# Designing an antibody against a kringle domain of hepatocyte growth factor

This site on the kringle domain of human hepatocyte growth factor poses a problem of mixed chemistry. Acidic and basic side chains share its loops, beside aromatic residues on short strands, so an antibody Fv must cover nonpolar surface while compensating the polar groups it takes out of water. All structures and outcomes here come from computation: they are plausible predictions, untested by experiment.

Target sequence: CIIGKGRSYKGTVSITKSGIKCQPWSSMIPHEHSFLPSSYRGKDLQENYCRNPRGEEGGPWCFTSNPEVRYEVCDIPQC

Starting Fv: VH: EVQLVQSGAEVKKPGESLKISCKGSGYTFTGYWIGWVRQMPGKGLEWMGIILPGISYTRYSPSFQGQVTISADKSITTAYLQWSSLKASDTAMYYCARLEDRRSFRGFDLWGQGTLVTVSS VL: DIVMTQTPLSSPVTLGQPASISCRSSQSLLDLNGINHLSWLQQRPGQPPRLLIYEASNRASGVPDRFSGSGAGTDFTLKISRVEAEDVGVYYCMQLFEQPWTFGGGTKVEIK

Numbering is sequential along each chain. Antibody residues are marked VH or VL, and unmarked residues belong to the target. Each variant is compared with its parent, the best design so far.

## CDR-H1 and the tip of CDR-H3

The first variant changes VH G to Q at position 31, W to F at 33 and S to D at 104. The glycine only grazes S34 and S39, the tryptophan lies against E32 and H33, and the serine brushes R70.

The result is a predicted gain, and all three substitutions carry forward. VH Q31 rests on S39 and Y40 and hydrogen-bonds to S34 and the S39 backbone. VH F33 covers H33 and S34, while VH D104 meets Y71. Filling the space beside the short helix at S39 probably helps, though no substitution is tested alone.

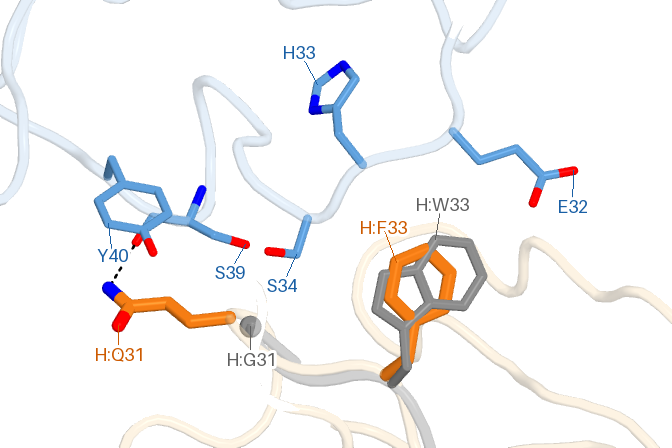
VH G to Q at 31 and W to F at 33 near H33, S34, S39 and Y40, with old side chains gray, new ones orange and target residues blue. Throughout, dashed lines are the polar contacts of just the one model drawn; the text goes by what most predictions agree on, which may be fewer bonds.

Next come VH Q to I at position 31, VH R to Y at 103 and VL L to H at 32. The glutamine bonds to the S39 backbone, the arginine lies across E56, W61 and Y71, and the leucine touches E68.

A large predicted loss follows. The tyrosine keeps the arginine's contacts and the histidine adds hydrogen bonds to E68, but VH positions 30 and 31 both stop bonding to S39, which may contribute.

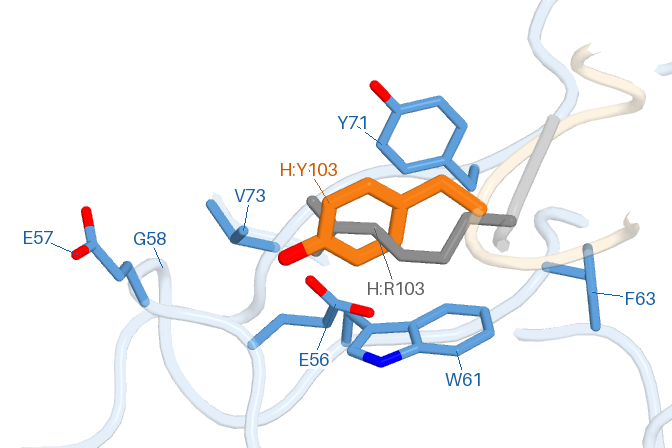
VH R to Y at 103 beside E56, W61, F63 and Y71.

Another variant makes VH Q to E at position 31, F to W at 33, R to S at 102 and R to P at 103. The first two old residues cover H33, S34, S39 and Y40. VH R102 pairs with E56 close to the like-charged R54, and VH R103 lies on W61 and Y71.

This gives a large predicted loss. The serine bonds to R54 and the proline fits against the aromatics, but the glutamate gives up S39, one possible cause among several.

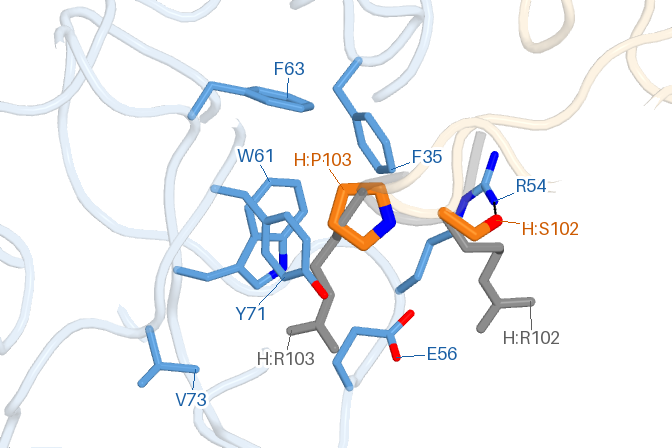
VH R to P at 103 and R to S at 102 near R54, E56, W61 and Y71.

## CDR-H2 and the loop from E32 to L36

VH Q to E at position 31 and R to S at 102 now accompany VH T to I at 28 and Y to L at 57. The glutamine holds S39, the arginine pairs with E56, the threonine has no steady partner, and the tyrosine touches M28 and bonds to E32.

The predicted loss is large. The leucine keeps the packing without the hydrogen bond, the glutamate leaves S39, and VH D101 loses its salt bridge to R70. Several weakened polar contacts may add up.

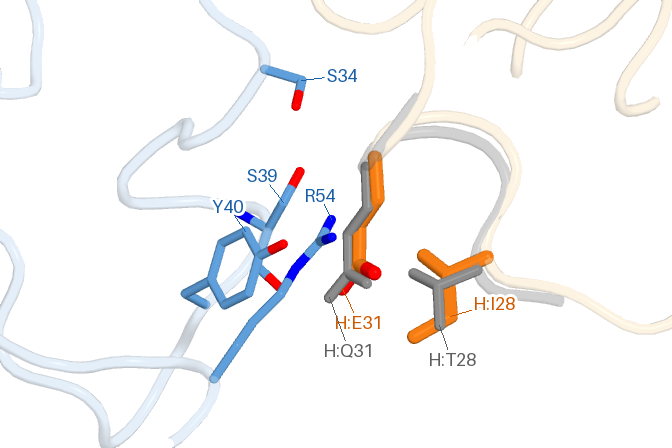
VH Q to E at 31 and T to I at 28, with S34, S39, Y40 and R54.

VH L to N at position 52, VH R to N at 59 and VL L to W at 32 replace, respectively, packing against S34 and L36, a salt bridge to E32 and a contact with E68.

The outcome is a large predicted loss, and the Fv cannot be placed reliably on the target. Removing nonpolar cover and a charge pair together could be responsible, but there are no trustworthy new contacts to read.

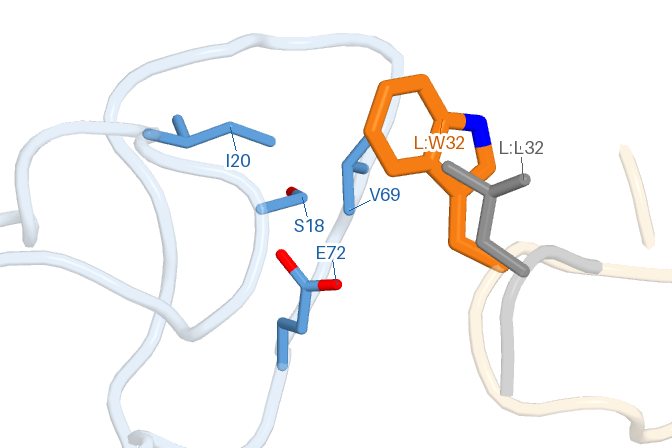
VL L to W at 32, with the old binder overlaid on the new pose near S18, I20, V69 and E72.

The next variant has VH T to F at position 30, Q to T at 31 and D to I at 101. The first two old residues bond to S39, while the aspartate bonds to the side chain and backbone of S34 and pairs with R70.

It comes out as a predicted loss. The isoleucine still bonds to S34 through its backbone but cannot pair with R70. The S39 hydrogen bonds and the salt bridge from VH R59 to E32 also go, suggesting that added nonpolar contact is poor compensation here.

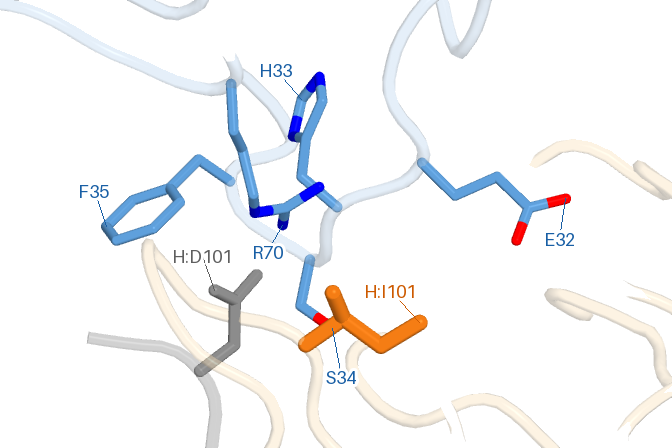
VH D to I at 101 among E32, H33, S34, F35 and R70.

VH T to Q at position 30 comes with VH I to R at 50, I to Y at 55 and F to H at 105. In the parent, VH T30 bonds to S39, VH I50 has no steady contact, VH I55 touches L36 and VH F105 leans on R70.

This is a predicted loss, although the arginine pairs with E32 and the tyrosine spans M28 and L36. The histidine hardly reaches R70, but the contacts give no clear explanation.

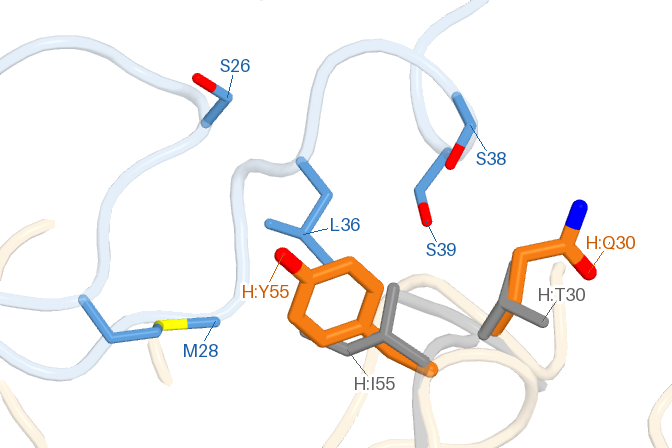
VH T to Q at 30 and I to Y at 55 near M28, L36, S38 and S39.

## CDR-H3 and the neighboring VL loops

Here the substitutions are VH E to D at position 100, VH R to P at 103, VL D to E at 31 and VL F to R at 97. Of the old residues, only the arginine steadily engages the target, at E56, W61, Y71 and R70.

Together they bring a predicted gain and become part of the parent. VH D100 forms a salt bridge with R54, against which VH Y32 now settles. VL E31 reaches V69 and the R70 backbone, VL R97 pairs with E68, and the proline preserves the arginine's packing. The likely benefit is that idle positions acquire partners, one acid by shortening and another by lengthening.

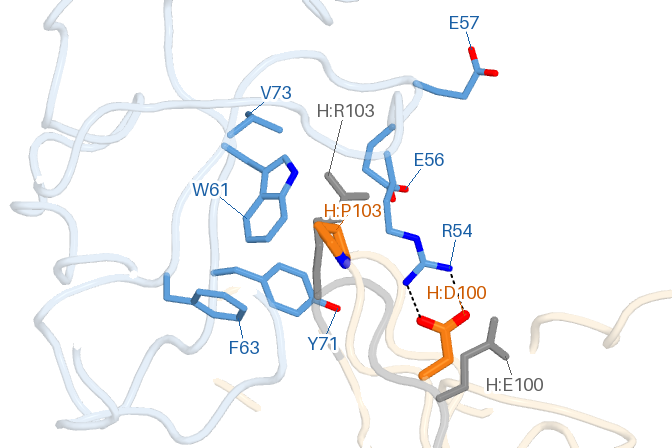
VH R to P at 103 and E to D at 100 near R54, E56, W61 and Y71.

VH D to Y at position 101 is then combined with VL E to F at 31 and VL I to N at 35. The aspartate links S34 and R70, the glutamate holds V69 and R70, and the isoleucine touches Y71.

A large predicted loss results. The tyrosine turns to E32 and H33, and both VL positions largely disengage. Releasing R70 from both chains is a plausible cause.

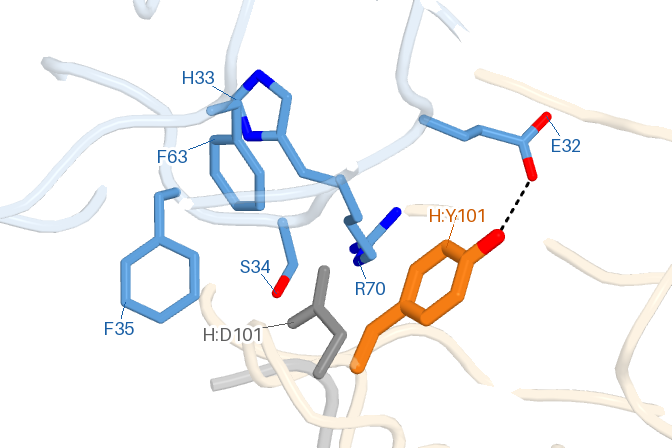
VH D to Y at 101 beside E32, H33, S34 and R70.

VH D to W at position 100, VH R to N at 102 and VL E to I at 31 replace partners of R54, E56 and the R70 backbone, respectively.

The variant shows a large predicted loss. The asparagine still bonds to E56, but neither hydrophobic replacement finds a steady contact, which points toward the missing acids.

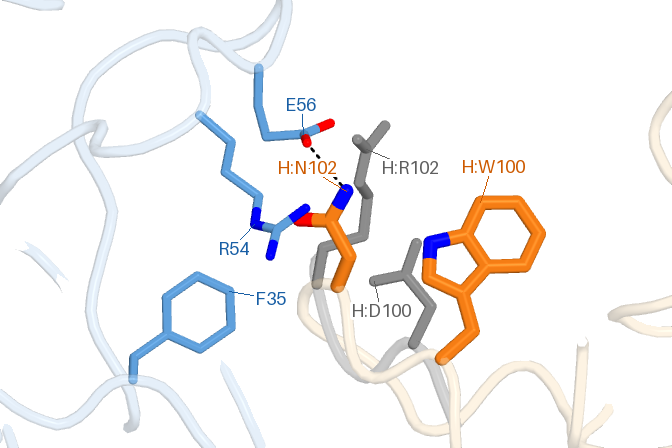
VH R to N at 102 and D to W at 100 near F35, R54 and E56.

A continuous stretch of VH changes next: R to H at position 102, P to L at 103, D to M at 104 and F to D at 105. The arginine contacts F35, R54 and E56, the proline sits on E56, W61 and Y71, the aspartate's backbone bonds to Y71, and the phenylalanine skims R70.

This produces a large predicted loss, even though much of the local contact survives. The cost may be indirect, since VH Y32 leaves R54 and VH R106 approaches the like-charged R70.

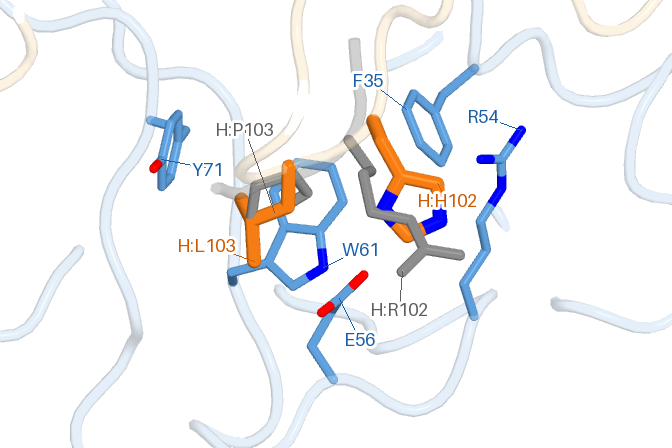
VH P to L at 103 and R to H at 102 near R54, E56, W61 and Y71.

## The VH loops facing M28 and R54

VH L to F at position 52 and I to M at 55 alter residues resting on L36, while VH D to W at 100 replaces the salt-bridge partner of R54.

The predicted loss is large. Both CDR-H2 residues extend to M28, but the tryptophan finds no partner and VH Y32 also releases R54. The extra packing apparently cannot make up for this.

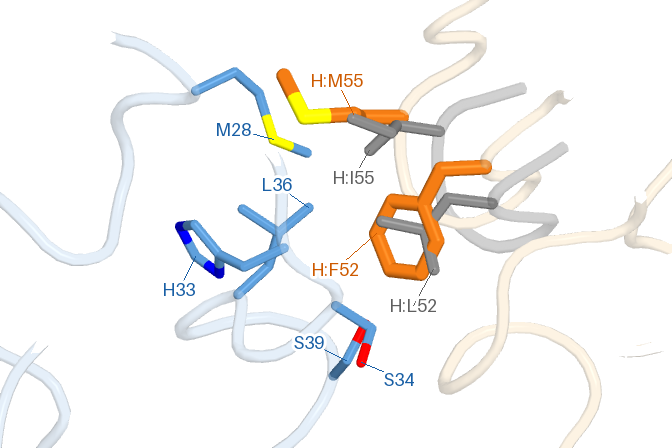
VH L to F at 52 and I to M at 55 near M28, S34 and L36.

The following variant carries VH T to N at position 30, Y to H at 57, D to W at 101 and P to I at 103. In order, the old residues engage S39; M28 and E32; H33, S34 and R70; and E56, W61 and Y71.

It registers a large predicted loss. The tryptophan lies against E32 and R70 without the aspartate's salt bridge or S34 bonds, and VH D100 separates from R54. Bulk at VH 101 probably disturbs the neighboring polar network.

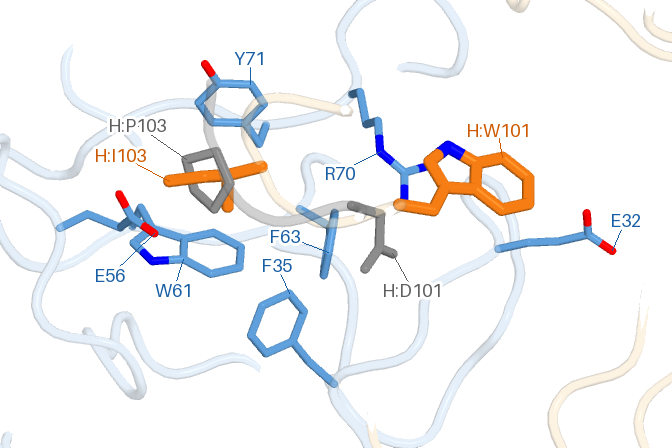
VH D to W at 101 and P to I at 103 near E32, W61, R70 and Y71.

VH Q to D at position 31, Y to L at 57 and R to Y at 102 join VL L to M at 32. The glutamine holds S39 and Y40, the tyrosine M28 and E32, the arginine F35, R54 and E56, and the leucine E68 and V69.

There is a large predicted loss, with no dependable arrangement of the complex, so it cannot be traced to a particular contact.

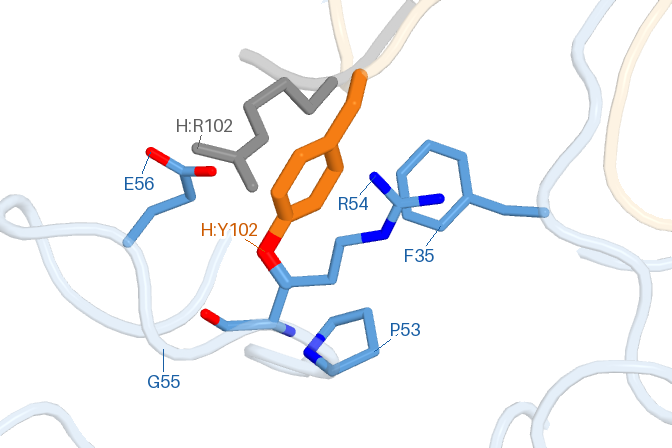
VH R to Y at 102 near F35, R54 and E56.

Next are VH F to W at position 33, Y to L at 57, D to E at 100 and R to S at 102. The phenylalanine covers H33 and S34, the tyrosine bonds to E32, and the charged residues pair with R54 and E56.

This set also gives a large predicted loss. The glutamate keeps the R54 salt bridge and the serine bonds to E56, yet VH Y32 loses R54. The geometry around that arginine may matter as well as charge.

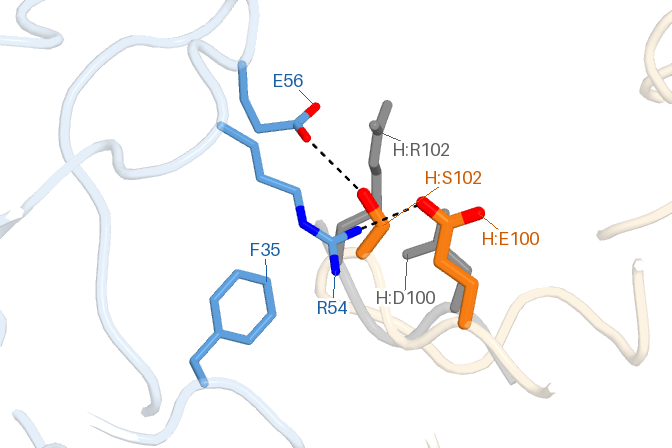
VH R to S at 102 and D to E at 100 near F35, R54 and E56.

VH Y to N at position 57, VH R to K at 102 and VL E to W at 31 replace the hydrogen bond to E32, the salt bridge to E56 and the hold on V69 and R70.

The result is a large predicted loss. The asparagine scarcely reaches M28 or E32, and the tryptophan shifts to E68. Although the lysine lies against R54 and E56, VH Y32 and VH D100 lose their bonds to R54, so the damage is probably spread across the interface.

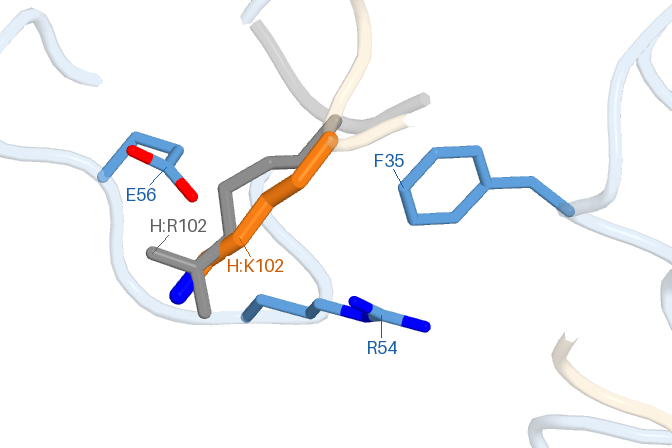
VH R to K at 102 beside F35, R54 and E56.

## The edges of CDR-H2 and CDR-L1

Another variant combines VH G to E at position 54, VH R to S at 102 and VL I to K at 35. The glycine has no steady contact, the arginine lies on F35 and R54 while pairing with E56, and the isoleucine touches Y71.

A slight predicted gain makes this the parent. VH E54 rests on L36 and bonds to S38, the serine retains F35, and the lysine retains Y71. The new helix contact and reduced repulsion at R54 may outweigh the lost salt bridge. The same serine appears in earlier losses, so its companions evidently matter.

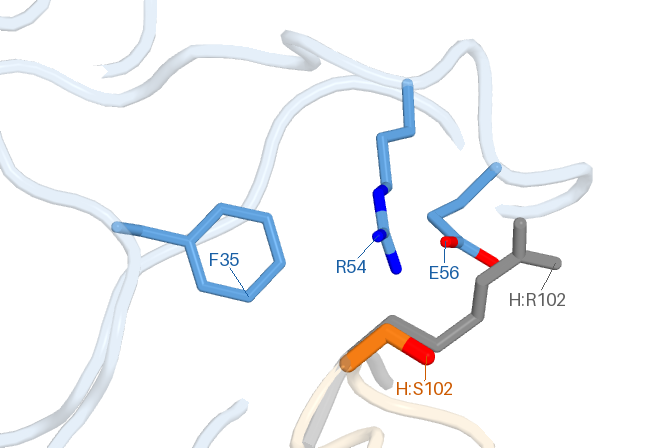
VH R to S at 102 beside F35, R54 and E56.

VH Y to L at position 57 is now tried with VH R to Y at 106 and VL H to F at 37. Only the old tyrosine has steady contacts, with M28 and E32.

The prediction is essentially unchanged, and the parent stays. The leucine keeps the packing but drops the E32 hydrogen bond, while VH Y106 leans on R70 and VL F37 brushes it. Either that bond is worth little or the new contacts offset it.

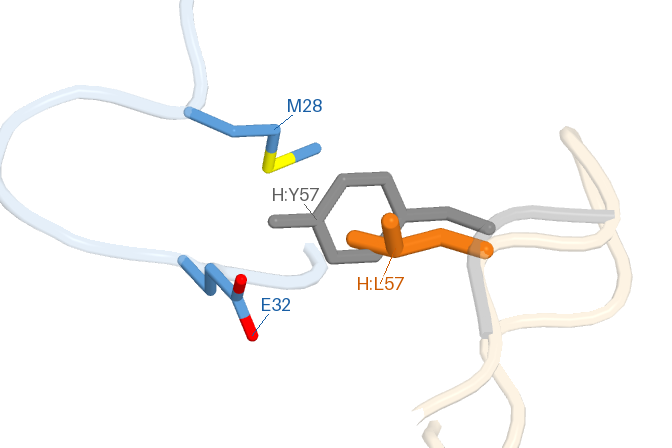
VH Y to L at 57 beside M28 and E32.

## The interface as a whole

The best design combines VH Q31, VH F33, VH E54, VH D100, VH S102, VH P103 and VH D104 with VL E31, VL K35 and VL R97. It shows a large predicted gain over the start and has a confidently modelled interface.

Final Fv: VH: EVQLVQSGAEVKKPGESLKISCKGSGYTFTQYFIGWVRQMPGKGLEWMGIILPEISYTRYSPSFQGQVTISADKSITTAYLQWSSLKASDTAMYYCARLDDSPDFRGFDLWGQGTLVTVSS VL: DIVMTQTPLSSPVTLGQPASISCRSSQSLLELNGKNHLSWLQQRPGQPPRLLIYEASNRASGVPDRFSGSGAGTDFTLKISRVEAEDVGVYYCMQLREQPWTFGGGTKVEIK

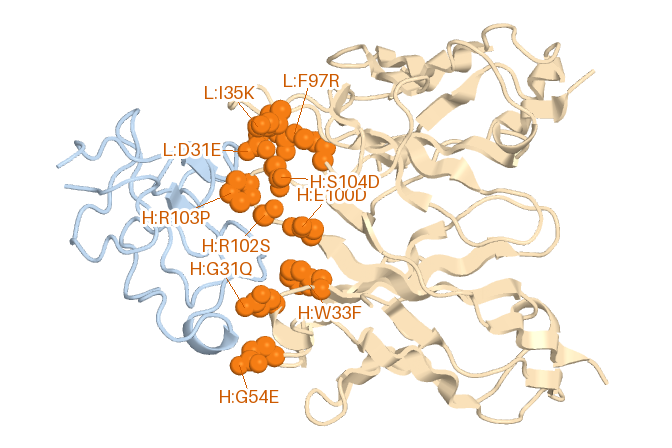
The final complex, with the target pale blue, the binder pale orange and side chains that differ from the start as orange spheres.

Because the substitutions come in groups, individual preferences remain inferences. The predictions favor well-placed acids: VH D100 against R54, with VH Y32 packed alongside, VH D101 between S34 and R70, and VL E31 at the R70 backbone. They also favor hydrogen-bonding side chains toward the short helix, VH Q31 and more tentatively VH E54, and arginines at VH 59 and VL 97 opposite E32 and E68.

Moderate nonpolar side chains appear sufficient elsewhere, with VH F33 over H33 and S34, VH L52 and VH I55 on L36, and VH P103 on W61 and Y71. Neither VH 102 nor VH 103 needs a positive charge in this setting. The predictions disfavor bulky hydrophobic residues at VH 100, VH 101 or VL 31, and combinations that give up the bond from VH Q31 to S39 or pull VH Y32 off R54, even when they add packing elsewhere.